User: How does this starting nanobody sit on its target, a BrnT family toxin from an unclassified Treponema?

Target: MTRVFEFDPEKDAINWQKHGIHLSTAALIFNDPMRIERRDDSEGNTSGEERRQTLGKAGKVLFVVYTERGEITRLIMARPATGQEKRSYYGNDPNNAGSWTKAD

Starting nanobody: EVQLVESGGGVVQPGGSLRLSCAASGFTISDYYMYWYRQAAGIERELIAYITPTGITAYVDSVKGRFTISRDNSENTMYLQMNSLRAEDTGLYYCARLNITANGRFPLDDDFAHWGQGTLVTVSS

Backbone model:
């Protein structure tokens, strides 16, 4: 069962210029069995779609924002994880301050 | 069968130029995202530039202004023009096709990435 991804080509170019992360590379974290996620409540939903934030490893730990569109995972942005996010990913945040849960 | 063959690498002094070629067969390069990566000894491959089916290009900051990616659809070949080369540009240069088309849509499966064998660029004084 193969997950299908998509991204906006122009947004991908901006994301690489801004964060050094290509969105196709960010898709690799969805194969990480240790991936964690949470609902993205950080700003108003301009599309009417529910966004999610996820942390996973593809070489390094990445923070990725995505949404599901039917059977397609749309990648919105990706960046390297912060120190606090890495602690959450590796299980070194005993209070789970970010309210992360195991994905899948 | 998808195949990618890089050529044009060599030894060059700092400040010099090289033009790399990536000859593709088994697919039409203008239908896919096409990539240049490089790998210095002991380091993971680094994405340095790409070109989309619609001609959008992007570059890592360390090569921006010095490297130009292009393609010739009639030759089914992608190029990387490298100017003002520096010692840190030394490495094995790969072209790649990721299974991503013009709409930015792709499955992440065993057929996701196709790589060439690489062409060596050495920048030494």
């Amino acid at each position: 069962m193969t997950r299908v991804f998509e991204f906006d080509p122009e947004k991908d170019a901006i994301n690489w210029q801004k964060h050094g992360i290509h969105l196709s590379t960010a898709a690799l974290i969805f194969n990480d069995p240790m991936r964690i996620e949470r609902r993205d409540d950080s700003e108003g939903n301009t599309s009417g779609e529910e966004r999610r934030q996820t942390l996973g490893k593809a070489g390094k730990v990445l923070f990725v924002v995505y949404t599901e569109r039917g059977e397609i995972t749309r990648l919105i942005m990706a960046r390297p994880a912060t120190g606090q996010e890495k602690r959450s990913y590796y299980g070194n945040d005993p209070n789970n301050a970010g309210s992360w849960t195991k994905a899948d | 069968e998808v195949q990618l063959v890089e050529s044009g690498g060599g030894v060059v002094q700092p400040g010099g130029s090289l033009r790399l070629s990536c000859a593709a067969s088994g697919f039409t390069i203008s239908d896919y995202y096409m990539y240049w990566y490089r790998q210095a000894a002991g380091i993971e491959r680094e994405l340095i530039a790409y070109i989309t089916p619609t001609g959008i290009t992007a570059y890592v900051d360390s090569v921006k202004g010095r490297f130009t990616i292009s393609r010739d659809n009639s030759e089914n070949t992608m190029y990387l023009q490298m100017n003002s080369l520096r010692a840190e540009d030394t490495g094995l240069y790969y072209c790649a096709r990721l299974n991503i088309t013009a709409n930015g849509r792709f499955p992440l499966d065993d057929d996701f990435a196709h790589w060439g064998q690489g062409t060596l660029v050495t920048v030494s004084s």

Model: Its CDR3 runs along a target strand, with Gly104 and Phe106 making backbone hydrogen bonds to target Phe7 and Phe5. Binder Phe106 and Leu108 cover a hydrophobic patch around target Phe5 and Ala27, while Arg105 forms a salt bridge with target Glu6. Binder Tyr33 and Ile100 meet target Phe7, and Tyr35 and Tyr50 address a second patch around target Trp16 and His22.

Numbering is sequential along each chain and follows no antibody scheme. All structures and binding effects here are computed, not measured.

User: What do the binder mutations Tyr35Phe and Tyr59Ala do together?

Model: They are predicted to weaken binding greatly, leaving no reliable pose. Phenylalanine lacks the hydroxyl for Tyr35's hydrogen bond to target His22, a plausible cost. Tyr59 only grazes target Trp16, but its share cannot be separated.

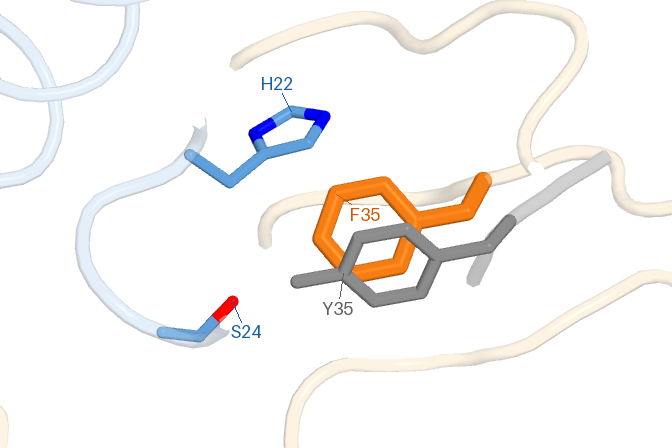
Tyr35Phe beside target His22 and Ser24, with the old side chain gray, the new one orange and target residues blue. In every panel, a dashed line is a polar contact in that particular model; the text goes by what most predictions agree on, which may be fewer bonds.

User: And Pro107Ser?

Model: It ranks better and becomes the template, the design that subsequent mutations build on. Either residue only brushes target Thr2, Arg3 and Val4, so contacts don't explain the gain. Serine may let the loop settle more comfortably along the strand.

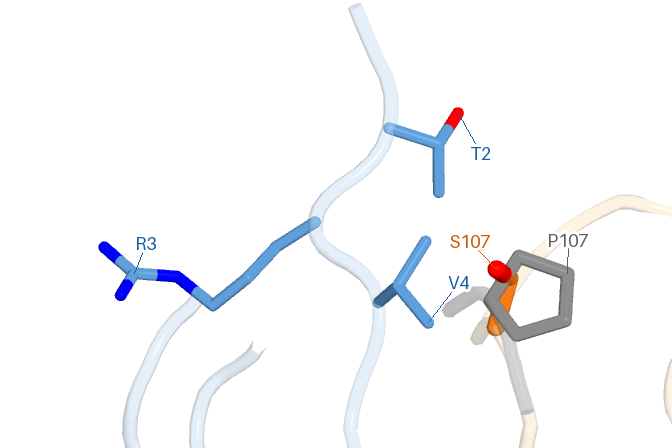
Pro107Ser near target Thr2, Arg3 and Val4.

User: What about Tyr50Arg?

Model: The modelled interaction gets weaker. Arginine forms a salt bridge with target Asp12, but gives up tyrosine's hydrogen bond to the Ala13 backbone and its packing against Trp16 and His22. The charge pair apparently cannot replace the ring.

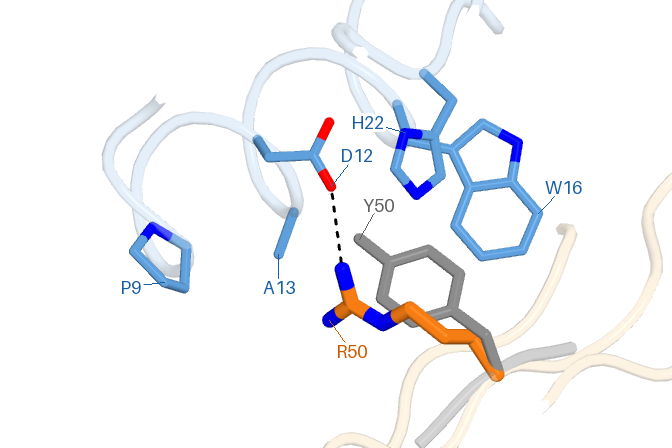
Tyr50Arg among target Asp12, Ala13, Trp16 and His22.

User: How do Tyr33Phe, Asn103Asp, Gly104Pro and Leu108Ile fare?

Model: The calculation strongly disfavors them and finds no dependable pose. Proline is one suspect, since it restricts the backbone and removes the amide hydrogen where Gly104 pairs with target Phe7. With four mutations, though, the cause stays open.

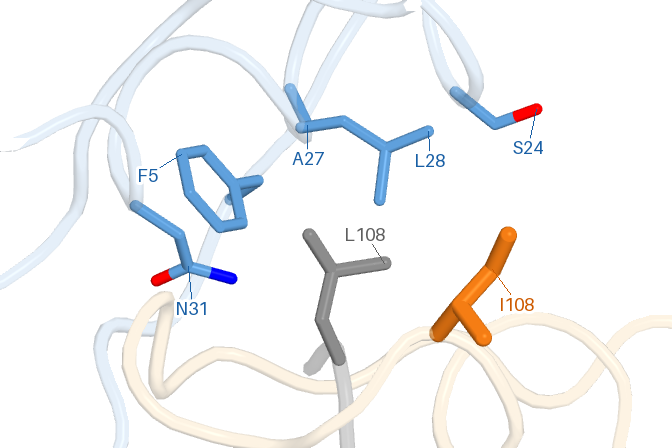
Leu108Ile, laid onto the earlier design's pose, near target Phe5, Ala27 and Leu28.

User: And Tyr33Ser, Tyr35Gln, Arg105Thr and Leu108Asp?

Model: This set ranks far worse, and its placement is uncertain. It removes rings that meet target Phe7 and His22, drops the charge paired with Glu6, and puts a carboxylate where leucine meets the hydrophobic patch. Any of these could contribute.

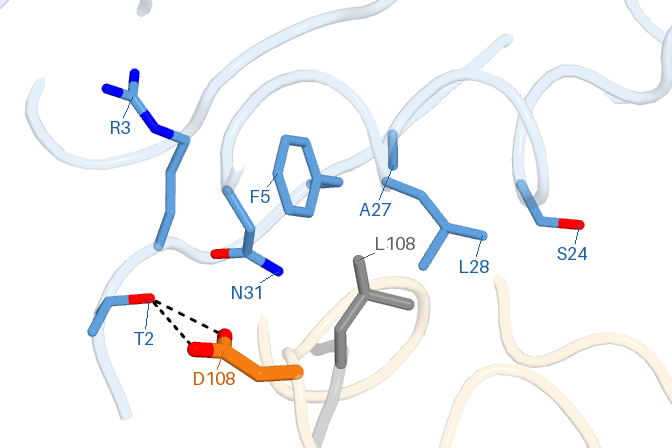
Leu108Asp with target Phe5, Ala27 and Leu28.

User: What comes of Tyr50Trp, Thr54Gly, Leu98Phe and Leu108Phe?

Model: They are predicted to strengthen binding, and all four enter the template. Trp50 still lies against target Trp16 and His22, without tyrosine's hydrogen bonds. Phe108 covers target Phe5, Ala27 and Leu28 as leucine does, perhaps more fully. Gly54 and Phe98 make no lasting contact, while binder Tyr33 now reaches target His22 and binder Ile56 reaches target Ala13. This round credits no single mutation.

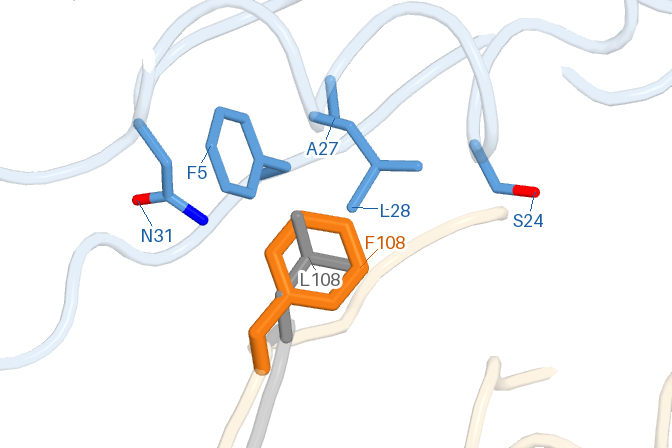
Leu108Phe with target Phe5, Ala27 and Leu28.

User: What does Phe106Tyr do?

Model: The modelled interaction gets much weaker. The backbone bond to target Phe5 and the ring's contacts persist, and a hydrogen bond to the target Ser24 backbone appears, though binder Ile56 leaves target Ala13. That hardly explains so large a drop. Burying a hydroxyl in this hydrophobic pocket may cost more than the new bond returns.

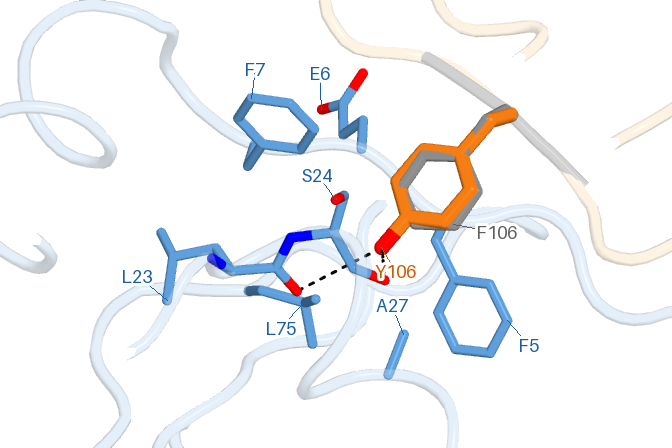
Phe106Tyr among target Phe5, Phe7, Ser24 and Ala27.

User: How about Tyr35His with Tyr59Gly?

Model: The pair is disfavored by the calculation. The shorter His35 scarcely reaches target His22, losing tyrosine's hydrogen bond and packing. Position 59 keeps its backbone bond to target Trp16, which makes position 35 the likelier cause, though unproven.

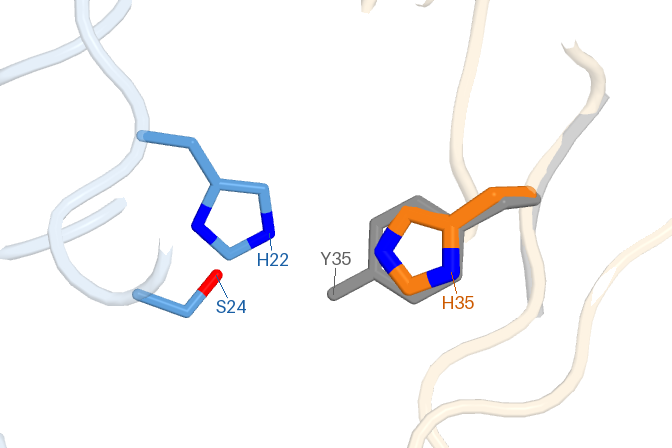
Tyr35His beside target His22 and Ser24.

User: And Tyr33Ile?

Model: It is predicted to weaken binding sharply. Tyrosine spans target Phe7 and His22, whereas isoleucine holds neither. Binder Tyr35 also loses its hydrogen bond to His22, and Ile56 its contact with target Ala13, suggesting that the ring supports neighboring interactions.

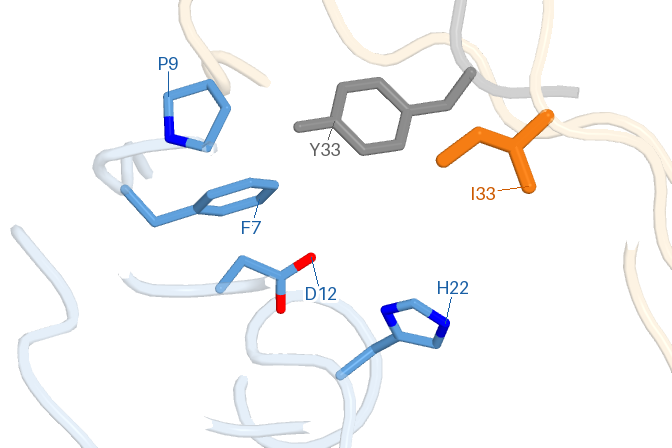
Tyr33Ile near target Phe7 and His22.

User: What happens with Ser107Pro?

Model: The reversal ranks far worse. In this template serine rests against target Val4, which proline only skims. Binder Phe108 gains a backbone bond to target Arg3 and contact with Asn31, but binder Ile56 and Val60 lose target Ala13 and Trp16. The stiffer loop may shift how the nanobody sits.

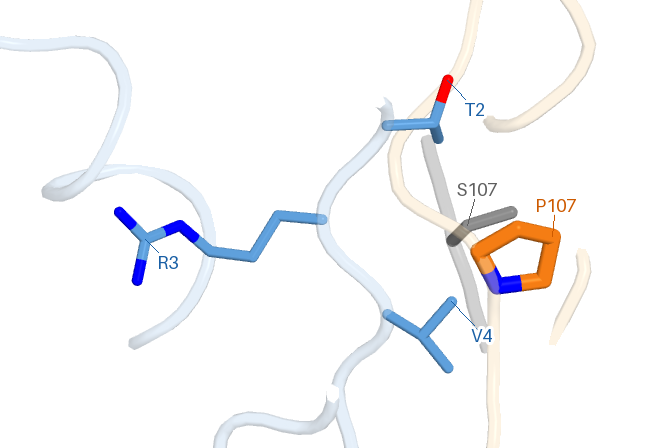
Ser107Pro near target Thr2, Arg3 and Val4.

User: What about Ile29Val and Asn99Ala?

Model: The calculation favors them, so both join the template. Neither position steadily touches the target before or after, and binder Ile56 loses target Ala13, so contacts offer no explanation. An effect on loop shape is possible.

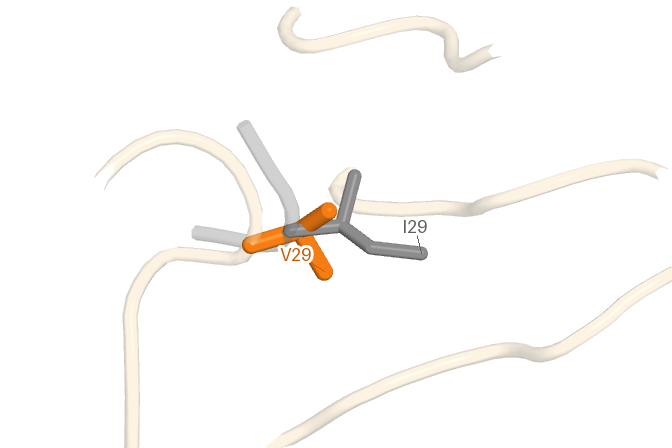
Ile29Val, with no target residue close enough to draw.

User: How does Tyr33Arg fare?

Model: Predicted binding is much weaker. Arginine keeps contact with target Phe7 and adds a salt bridge to Asp12, but leaves His22, and binder Tyr35 again loses its hydrogen bond. As with isoleucine, the loosened hold on His22 may be the cost.

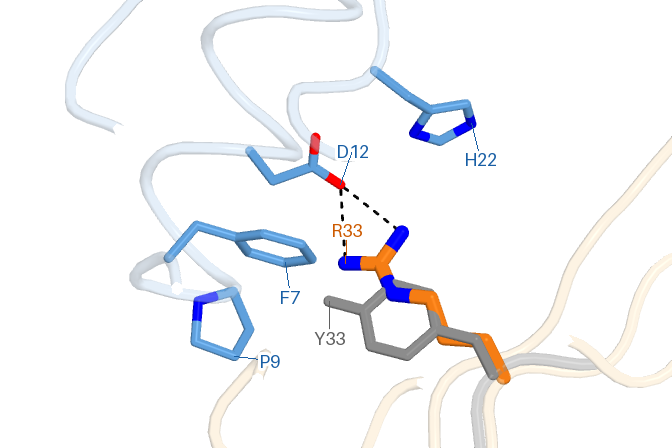
Tyr33Arg among target Phe7, Asp12 and His22.

User: And Trp50Val?

Model: It is heavily disfavored by the calculation. Valine still touches target Trp16 and His22, but His22 loses its packing with binder Tyr33 and its hydrogen bond with Tyr35. A large ring at 50 seems to hold this cluster together.

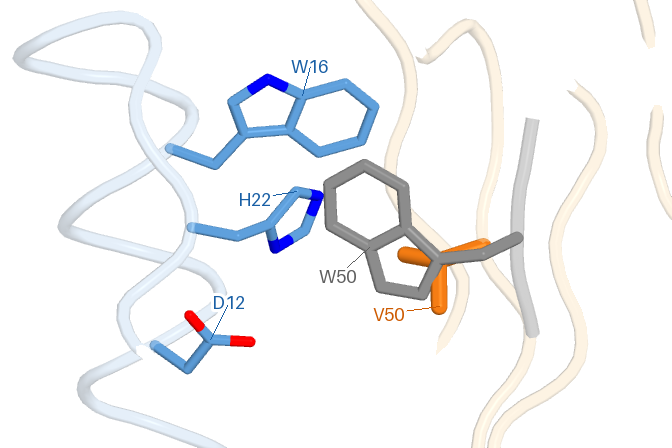
Trp50Val beside target Asp12, Trp16 and His22.

User: What about Trp50Tyr?

Model: Predicted binding is essentially unchanged, and the template keeps tryptophan. Tyrosine retains target Trp16 and trades His22 packing for a hydrogen bond to Asp12. Binder Ile56 gains target Pro9 and Glu10, while Arg105 loses packing against target Glu6. The tie suggests that Tyr50Trp need not be the source of the earlier four-mutation gain.

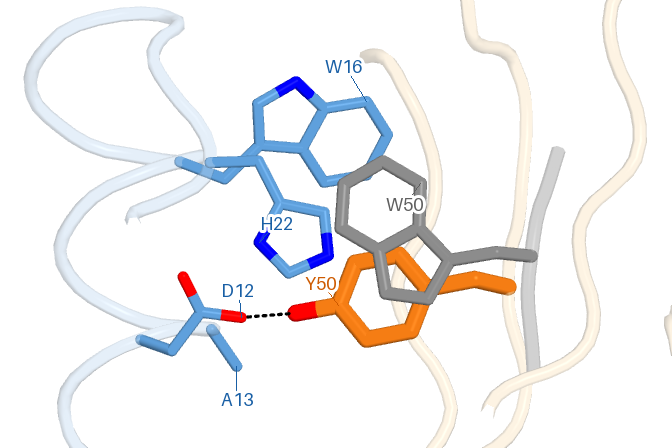
Trp50Tyr beside target Asp12, Ala13, Trp16 and His22.

User: What do Ile100Ser and Arg105Tyr do?

Model: Together they rank far worse, with no trustworthy pose. Serine removes hydrophobic bulk next to target Phe7, and tyrosine cannot make the salt bridge with target Glu6. Either loss, or both, could be responsible.

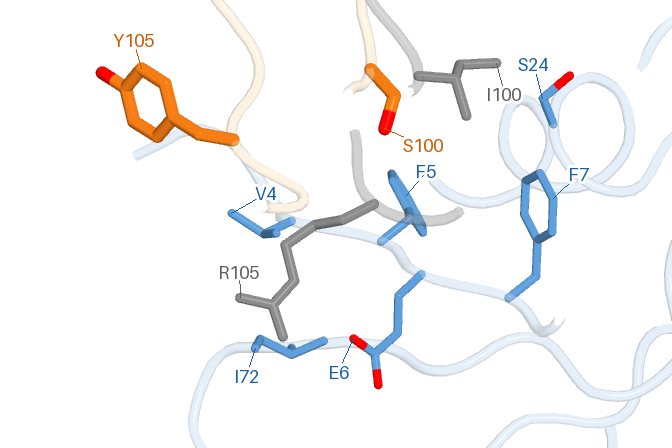
Arg105Tyr and Ile100Ser, laid onto the earlier design's pose, near target Val4, Glu6 and Phe7.

User: And Trp50Tyr, Ile56Arg, Gly104Thr and Phe108Tyr?

Model: The modelled interaction weakens, despite new hydrogen bonds from Tyr50 to target Asp12 and from Tyr108 to the target Ser24 backbone. Thr104 touches target Phe7 and Pro9 and still bonds to Phe7, but no longer backbone to backbone. Arg56 only grazes target Glu10, and binder Arg105 shifts its packing from target Val4 and Glu6 to Ile72. Since Trp50Tyr alone is neutral, the other mutations are likelier causes.

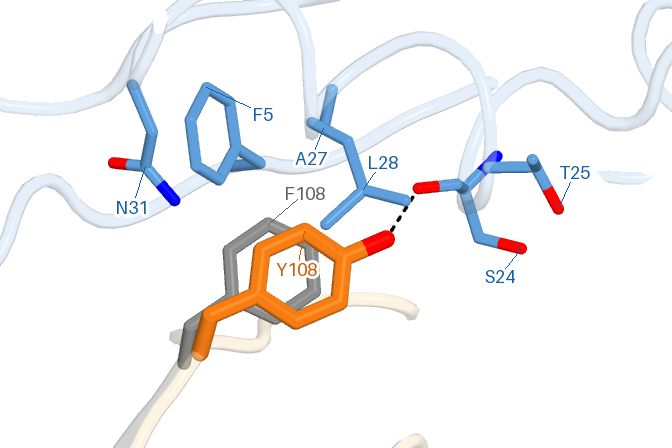
Phe108Tyr among target Phe5, Ser24, Ala27 and Leu28.

User: What does Gly104Arg do?

Model: It is predicted to weaken binding severely, and no convincing pose emerges. Glycine pairs with the backbone of target Phe7, and its small size and flexibility probably permit that close approach. The proline and threonine variants fit this reading.

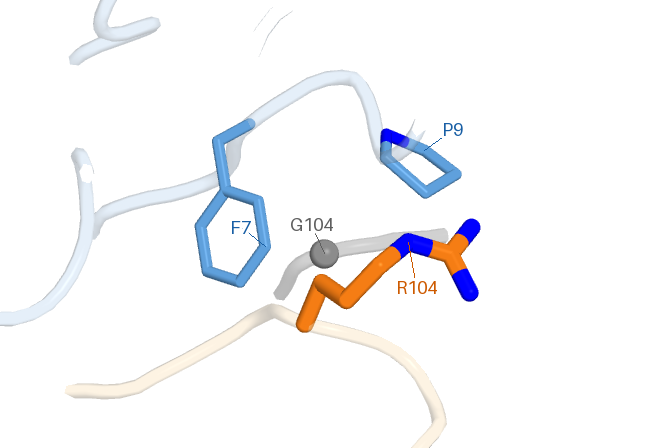
Gly104Arg near target Phe7 and Pro9.

User: Which design is best overall, and what does this target want?

Model: The template carrying Ile29Val, Tyr50Trp, Thr54Gly, Leu98Phe, Asn99Ala, Pro107Ser and Leu108Phe ranks far better than the start, with a confidently predicted interface.

Its sequence: EVQLVESGGGVVQPGGSLRLSCAASGFTVSDYYMYWYRQAAGIERELIAWITPGGITAYVDSVKGRFTISRDNSENTMYLQMNSLRAEDTGLYYCARFAITANGRFSFDDDFAHWGQGTLVTVSS

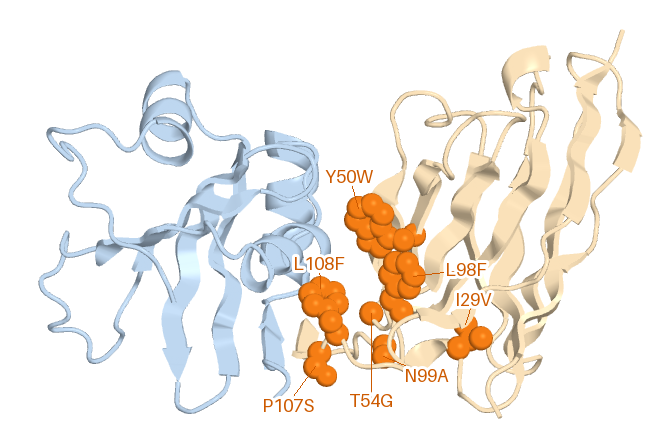
The whole final complex, with the target pale blue, the binder pale orange and side chains that differ from the start as orange spheres.

The predictions favor a CDR3 that pairs with the target strand at Phe5 and Phe7. On the binder, single mutations support glycine at 104, phenylalanine over tyrosine at 106, and serine over proline at 107. Hydrophobic side chains at 100 and 108, and Arg105 opposite target Glu6, also look useful, though that evidence comes from combined mutations.

Around target Trp16 and His22, they favor an aromatic cluster on the binder: tyrosine at 33, tryptophan or tyrosine at 50, and probably Tyr35 for its hydrogen bond. They disfavor swapping the rings at 33 and 50 for small aliphatic side chains or for arginine, even when it reaches target Asp12. In these models, an added salt bridge or hydrogen bond is a poor trade for disturbed aromatic packing or backbone pairing.